# Designing a minibinder against a YCII-related domain-containing protein

The binder covers a mixed surface on this YCII-related domain-containing protein. A helix bearing both charged and nonpolar side chains runs beside proline-containing loops and a patch of aromatic residues. The structures and binding changes described here come from computation, and none has been measured.

Target sequence: MTRFLITYHGMPYPEREVIEPLRRALREWTEKSLGSALVDFGTPLLLGGQLSDGQATDAVQIDGYTIIEARDLADARALLADHPYLARGGTIQINECVEL

The starting binder, a helical protein of 94 residues: GEEDEEDEEILERIKRVVRRLIKEAEEEGDYELAEILRELLESLENEPDRRLIIRLARRYAEENDVEDEEGLEEIVWYVLFKMTFFYPGFLEAQ

The two are predicted to dock like this:
């Protein structure tokens, strides 16, 4: 089992009409797809700024994160494929946590 | 300090908006949304959720130059959206 850092980007503008169905879909996805694969559900993230010696690179807005376990990248992608964030137009990035 | 006073001010404004939205949802027969908004109102009253909501609300207000009641509604939907997606304590409240 390998851990993956999942980051969420491009959060769509919130609309009242979608809050209720979104909450239902997310609860369902968490129960059906994550199950025991969940390591850390995460928190919302707020960009705190950057530190650099010289000019900083372009900042990347990250809306939140999750840490999951999966056998490999293919399984991690399969777990996330029906995440409700994607249906809302969001982007999910998957980074493998290399074990030492 | 001054930040604590500003936090209390924005929090009280948000609570007033949330209470109004609950009433509107009930009048429209949208009782599930009204319940979700009540959960948000409870979160606004209790740590650690209260602190999280203040941080989210202030960030949105700064980025969007919120000055009026419609902007405060946007803050409520933004906070609700962020907490639903990324805060397990709120997602699992029921």
């Amino acid at each position: 089992m390998t851990r993956f850092l999942i980051t969420y980007h491009g959060m769509p503008y919130p609309e009242r009409e979608v809050i209720e169905p979104l909450r239902r879909a997310l609860r369902e996805w968490t129960e059906k797809s994550l199950g025991s694969a969940l390591v850390d559900f995460g928190t919302p993230l707020l960009l705190g700024g950057q530190l650099s010696d010289g000019q900083a690179t372009d900042a990347v807005q990250i809306d939140g994160y999750t840490i999951i376990e999966a056998r490999d990248l293919a399984d991690a992608r399969a777990l996330l494929a029906d995440h409700p964030y994607l249906a809302r137009g969001g982007t999910i990035q998957i980074n493998e946590c290399v074990e030492l | 300090g001054e930040e604590d006073e500003e936090d209390e001010e924005i929090l009280e404004r948000i609570k007033r908006v949330v209470r109004r939205l609950i009433k509107e949802a009930e009048e429209e027969g949208d009782y599930e949304l009204a319940e979700i908004l009540r959960e948000l109102l409870e979160s606004l009253e209790n740590e650690p959720d209260r602190r999280l909501i203040i941080r989210l609300a202030r960030r949105y207000a700064e980025e969007n130059d919120v000055e009026d009641e419609e902007g405060l509604e946007e803050i409520v939907w933004y906070v609700l959206f962020k907490m639903t997606f990324f805060y397990p304590g709120f997602l699992e409240a029921q």

Each design is built from and compared with the template, meaning the best design up to that point.

## Phe86Glu

What happens when glutamate replaces the binder's Phe86, which nestles from helix 4 against the target's Tyr8, Pro44, Asp63, Gly64 and Tyr85?

The design ranks worse and is dropped. Glu86 reaches only Pro44 and Asp63, and the binder's Lys82 loses its salt bridge to that aspartate. Trading aromatic packing for a negative charge beside another probably explains the predicted loss.

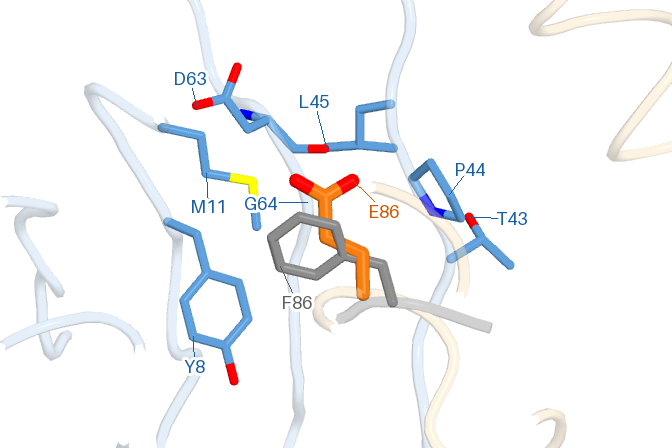
Phe86Glu near the target's Tyr8, Pro44 and Asp63, with the old side chain gray, the new one orange and target residues blue. The close-ups each come from a single predicted structure, whose polar contacts are dashed; the text goes by what most predictions agree on, which may be fewer bonds.

## Leu33Phe/Glu74Asp

The binder's Leu33, in helix 2, grazes the target's Arg16 and Glu20, while Glu74 in helix 4 has no lasting contact. How do phenylalanine and aspartate fare in their places?

The ranking is essentially unchanged, so the template stays. Phe33 rests against Arg16, and Asp74 finds no regular partner. The binder's Asp30 also pairs with Arg16, without evident benefit.

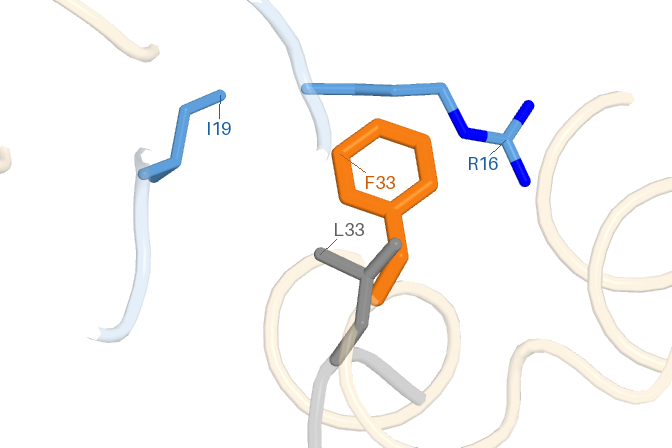
Leu33Phe beside the target's Arg16 and Ile19.

## Glu28Gly

Does it matter if the binder's Glu28, which forms a salt bridge from helix 1 to the target's Arg16, becomes glycine?

Predicted binding is about the same, and the mutation is not kept. Gly28 has no stable contact with the target. The lost bridge may be worth little because water competes for exposed charges.

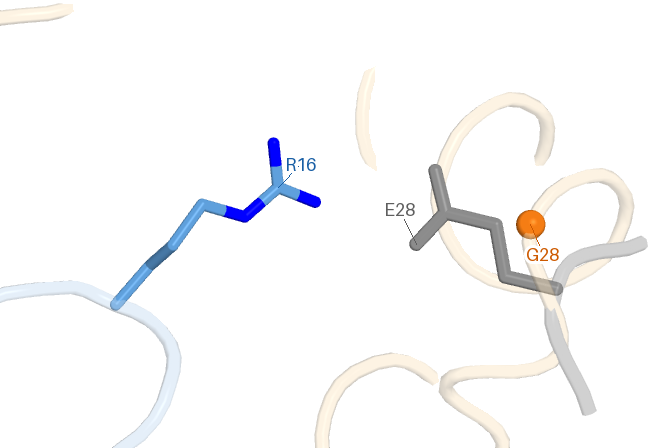
Glu28Gly near the target's Arg16.

## Trp77Met/Tyr87Ile

In the binder, Trp77 of helix 4 leans on the target's Arg16, and the loop residue Tyr87 brushes the target's Phe41 and Pro44. What follows from making them methionine and isoleucine?

The pair is predicted to weaken binding and is discarded. Met77 still meets Arg16, and Ile87 settles against Pro44. A flat ring may suit arginine better than methionine does, but either mutation could be responsible.

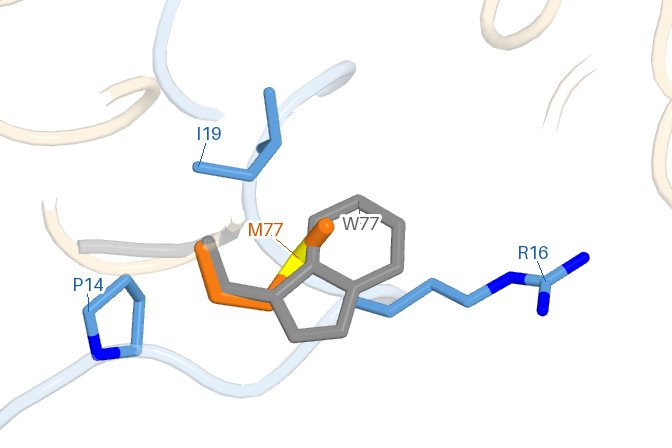
Trp77Met with the target's Pro14, Arg16 and Ile19.

## Trp77Tyr/Phe81Met

What if the binder's Trp77, against the target's Arg16, becomes tyrosine while Phe81, a helical turn away against the target's Met11, Pro14, Ile19 and Leu22, becomes methionine?

This design outperforms the template in silico and replaces it. Tyr77 keeps Arg16 and adds Pro14, while Met81 lies along the target's Pro12 and Pro14. Elsewhere, the binder's Tyr78 reaches Pro14, its Leu33 meets Ile19 and its Asp30 pairs with Arg16. A smaller ring and a flexible neighbor may fit this loop more closely, though their contributions cannot be separated.

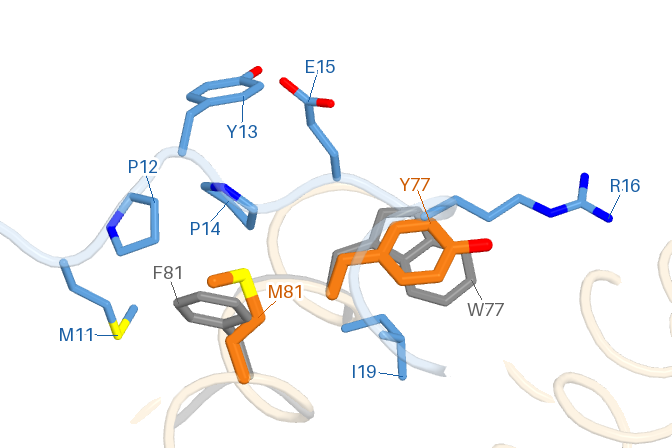
Trp77Tyr/Phe81Met along the target's Met11, Pro12, Pro14 and Arg16.

## Met81Val/Gln94Tyr

The binder's Met81 contacts the target's Pro12 and Pro14, and its terminal Gln94 only skims the target's Arg27. What do valine and tyrosine do there?

They bring a predicted loss and are not adopted. Val81 touches Met11, Pro14 and Leu22 but misses Pro12, and Tyr94 lies against Arg27. Valine's short reach and modest helix preference could be the cause, although the tyrosine may share the blame.

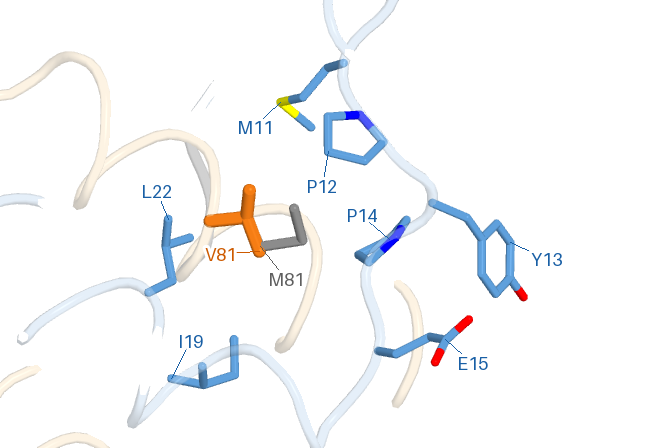
Met81Val among the target's Met11, Pro12, Pro14 and Leu22.

## Glu32Trp/Ile36Gln

On binder helix 2, Glu32 forms a salt bridge with the target's Arg24 while pressing close to the like-charged Glu20, and Ile36 rests on the target's Ile19, Glu20 and Arg23. How does the interface respond to tryptophan and glutamine?

The design ranks far worse, leaving the template in place. Trp32 touches Glu20 but cannot keep the salt bridge. Gln36 hydrogen-bonds to Arg23, yet both it and the binder's Leu33 lose Ile19. The lost charge pair and nonpolar packing plausibly outweigh any relief from repulsion.

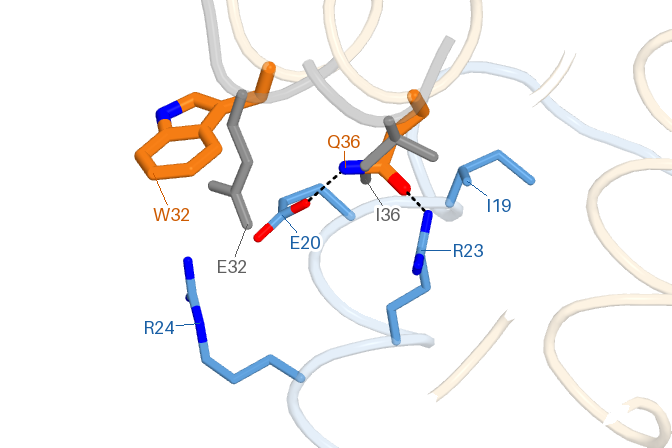
Glu32Trp/Ile36Gln facing the target's Ile19, Glu20, Arg23 and Arg24.

## Phe85Met

Can methionine stand in for the binder's Phe85, which extends from helix 4 to the target's Met11, Leu22, Leu26, His83 and Tyr85?

The two designs rank about level, and phenylalanine stays. Met85 gives up Met11 and His83 but holds Leu22, Leu26 and Tyr85. This pocket seems to need nonpolar bulk more than a ring.

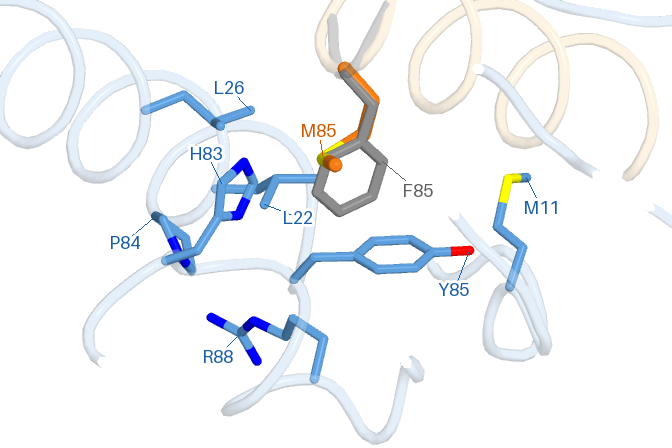
Phe85Met among the target's Leu22, Leu26 and Tyr85.

## Thr84Val

The binder's Thr84, in helix 4, sits against the target's Leu22 and Arg23. What is the effect of valine, which swaps its hydroxyl for a methyl group?

There is no clear predicted change, so the template stands. Val84 touches the same residues, suggesting that shape matters more here than the hydroxyl.

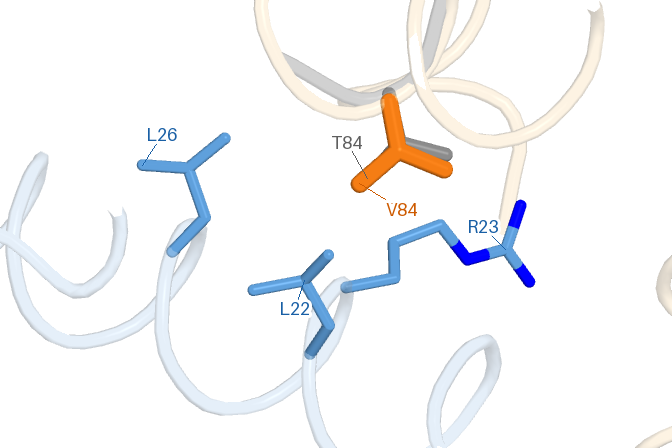
Thr84Val beside the target's Leu22, Arg23 and Leu26.

## Leu33Tyr

By now the binder's Leu33 contacts the target's Arg16, Ile19 and Glu20, with a backbone hydrogen bond to Glu20. How does tyrosine compare?

It is predicted to impair binding and is set aside. Tyr33 keeps only Arg16, while the binder's Glu74 loses its hydrogen bond to the target's Tyr13 and the binder's Tyr78 leaves Pro14. Phenylalanine was tolerated in an earlier double mutant, so the cost may come from the hydroxyl, or from leucine having more contacts to lose in this template.

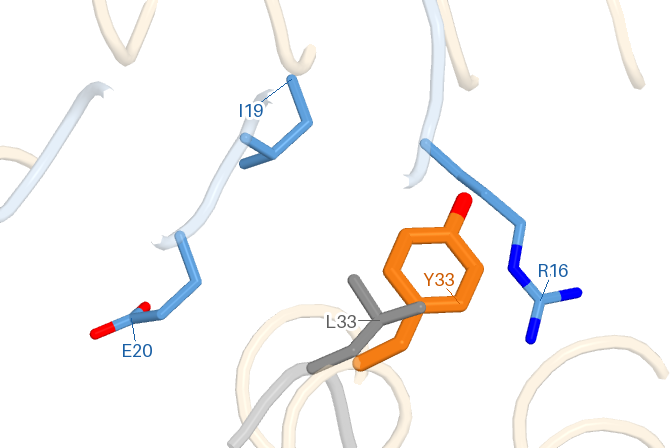
Leu33Tyr with the target's Arg16, Ile19 and Glu20.

## Pro88Gln

What does glutamine do in place of the binder's Pro88, which touches the target's Phe41 from helix 5?

It yields a predicted gain, and this design becomes the template. Gln88 keeps the Phe41 contact, and the binder's Leu91 regains one it had at the start. That contact also returned with Thr84Val and Leu33Tyr without a gain, so it explains little. Removing proline's rigidity may let the helix settle more comfortably.

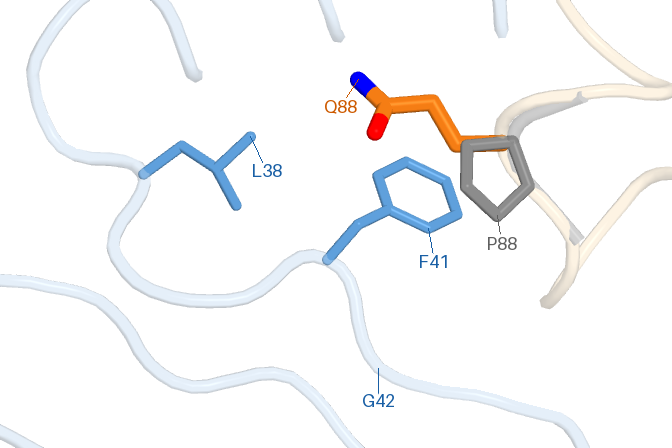
Pro88Gln near the target's Leu38, Phe41 and Gly42.

## Arg59Trp/Phe85Lys

The binder's Arg59, in helix 3, lies on the target's Leu46 and hydrogen-bonds to the backbone of Leu47, while its Phe85 fills the pocket by the target's Leu22, Leu26 and Tyr85. What comes of tryptophan and lysine at these sites?

The result is a large predicted loss, and the design is rejected. No reliable bound arrangement emerges, so new contacts cannot be described. Burying lysine's charge in a nonpolar pocket is a likely penalty, but replacing the arginine could also matter.

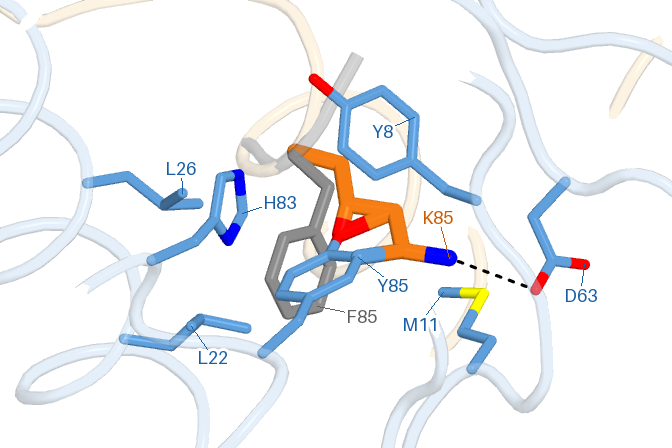
Phe85Lys with the target's Met11, Leu22, Leu26 and Tyr85.

## Leu56Trp/Tyr78Ile

What if the binder's Leu56, meeting the target's Leu46 from helix 3, grows to tryptophan while Tyr78, meeting the target's Met11 and Pro14 from helix 4, shrinks to isoleucine?

The design underperforms badly in silico and goes no further. Trp56 spans Pro44 and Leu46, but the binder's Leu52 loses Pro44. Ile78 keeps only Pro14, and the binder's Leu33 parts from Glu20. Crowding at one site, thinner packing at the other, or both may unsettle the fit.

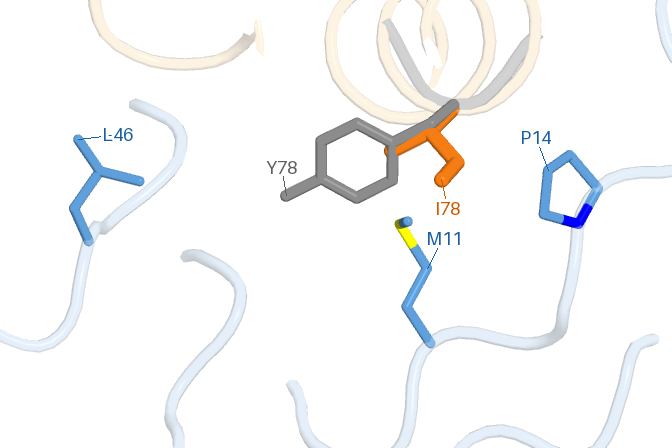
Tyr78Ile near the target's Met11, Pro14 and Leu46.

## Ile36Leu

The binder's Ile36 contacts the target's Ile19, Glu20 and Arg23. How does its isomer, leucine, perform?

It ranks worse, so isoleucine remains. Leu36 holds Ile19 and Arg23 but not Glu20, and the binder's Leu33 slips off Ile19, as it did in the design containing Gln36. Isoleucine's particular branching appears to suit this spot.

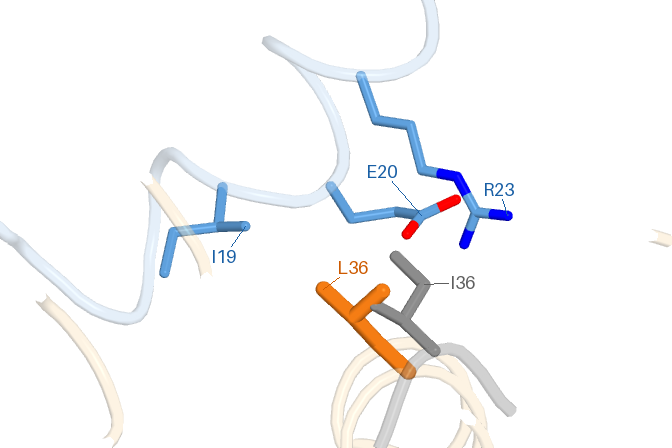
Ile36Leu against the target's Ile19, Glu20 and Arg23.

## Asp30Gln/Phe85Met

The binder's loop residue Asp30 forms a salt bridge with the target's Arg16, and its Phe85 contacts the target's Met11, Leu22, Leu26 and Tyr85. What happens with glutamine and methionine together?

Predicted binding holds roughly steady, and neither mutation is retained. Gln30 hydrogen-bonds to Arg16, while Met85 again keeps Leu22, Leu26 and Tyr85. A neutral polar partner seems adequate for this arginine.

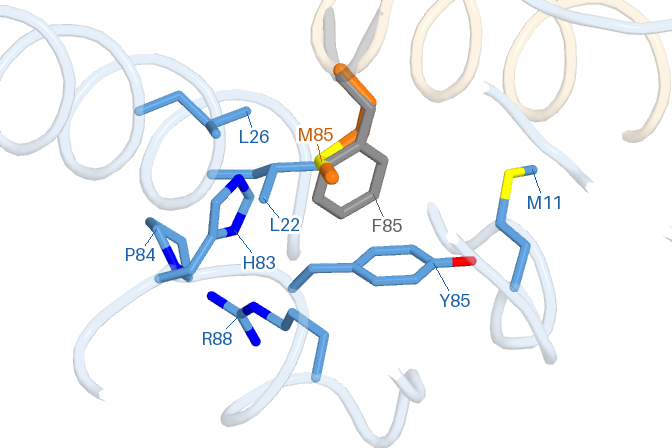
Phe85Met with the target's Met11, Leu22, Leu26 and Tyr85.

## Tyr78Trp

How does a larger ring fare in place of the binder's Tyr78, which rests on the target's Met11 and Pro14?

The design ranks about the same, and the template is unchanged. Trp78 preserves both contacts, so there appears to be room for it. The binder's Glu32 loses its bridge to Arg24 and its Leu33 leaves Glu20, with no clear net cost.

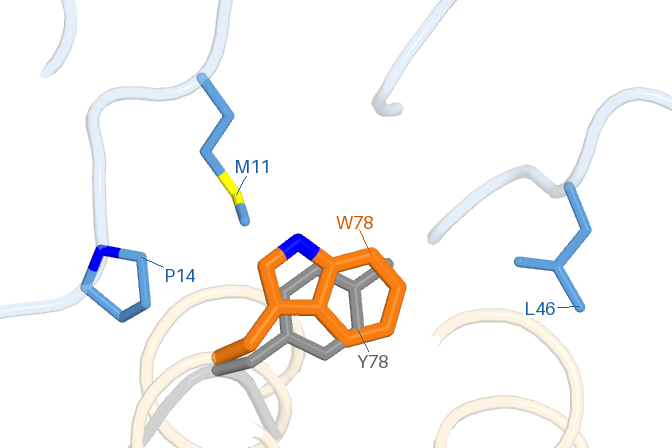
Tyr78Trp beside the target's Met11, Pro14 and Leu46.

## What this target wants from a binder

The best design carries Trp77Tyr/Phe81Met/Pro88Gln. It ranks far better than the start, and its interface is predicted with confidence.

Its sequence: GEEDEEDEEILERIKRVVRRLIKEAEEEGDYELAEILRELLESLENEPDRRLIIRLARRYAEENDVEDEEGLEEIVYYVLMKMTFFYQGFLEAQ

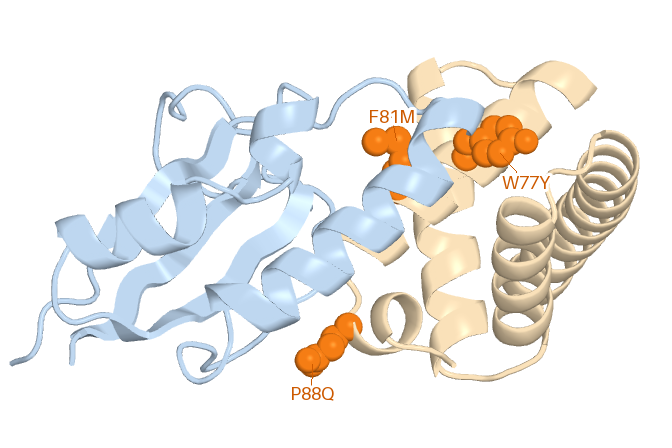
The whole complex, with the target pale blue, the binder pale orange and the side chains that differ from the start as orange spheres.

The predictions favor an interface centered on nonpolar packing from binder helix 4. Phe86 suits the site by the target's Tyr8, Pro44 and Tyr85, and binder position 85 takes phenylalanine or methionine against the target's Leu22 and Leu26. Along the target's loop from Met11 to Pro14, the favored binder residues are Tyr77 and Met81 as a pair, with tyrosine or tryptophan at 78.

Around this center, the binder does best in silico with Leu33 and Ile36 against the target's Ile19, and with glutamine rather than proline at 88. Individual salt bridges to the target's Arg16 look dispensable, and binder position 84 accepts threonine or valine.

The predictions argue against a negative charge near the target's Asp63, and against tyrosine at binder position 33 or leucine at 36. Lysine at 85, glutamine at 36, isoleucine at 78 and tryptophan at 32, 56 or 59 also warrant caution, though each appeared only in a double mutant with a large predicted loss.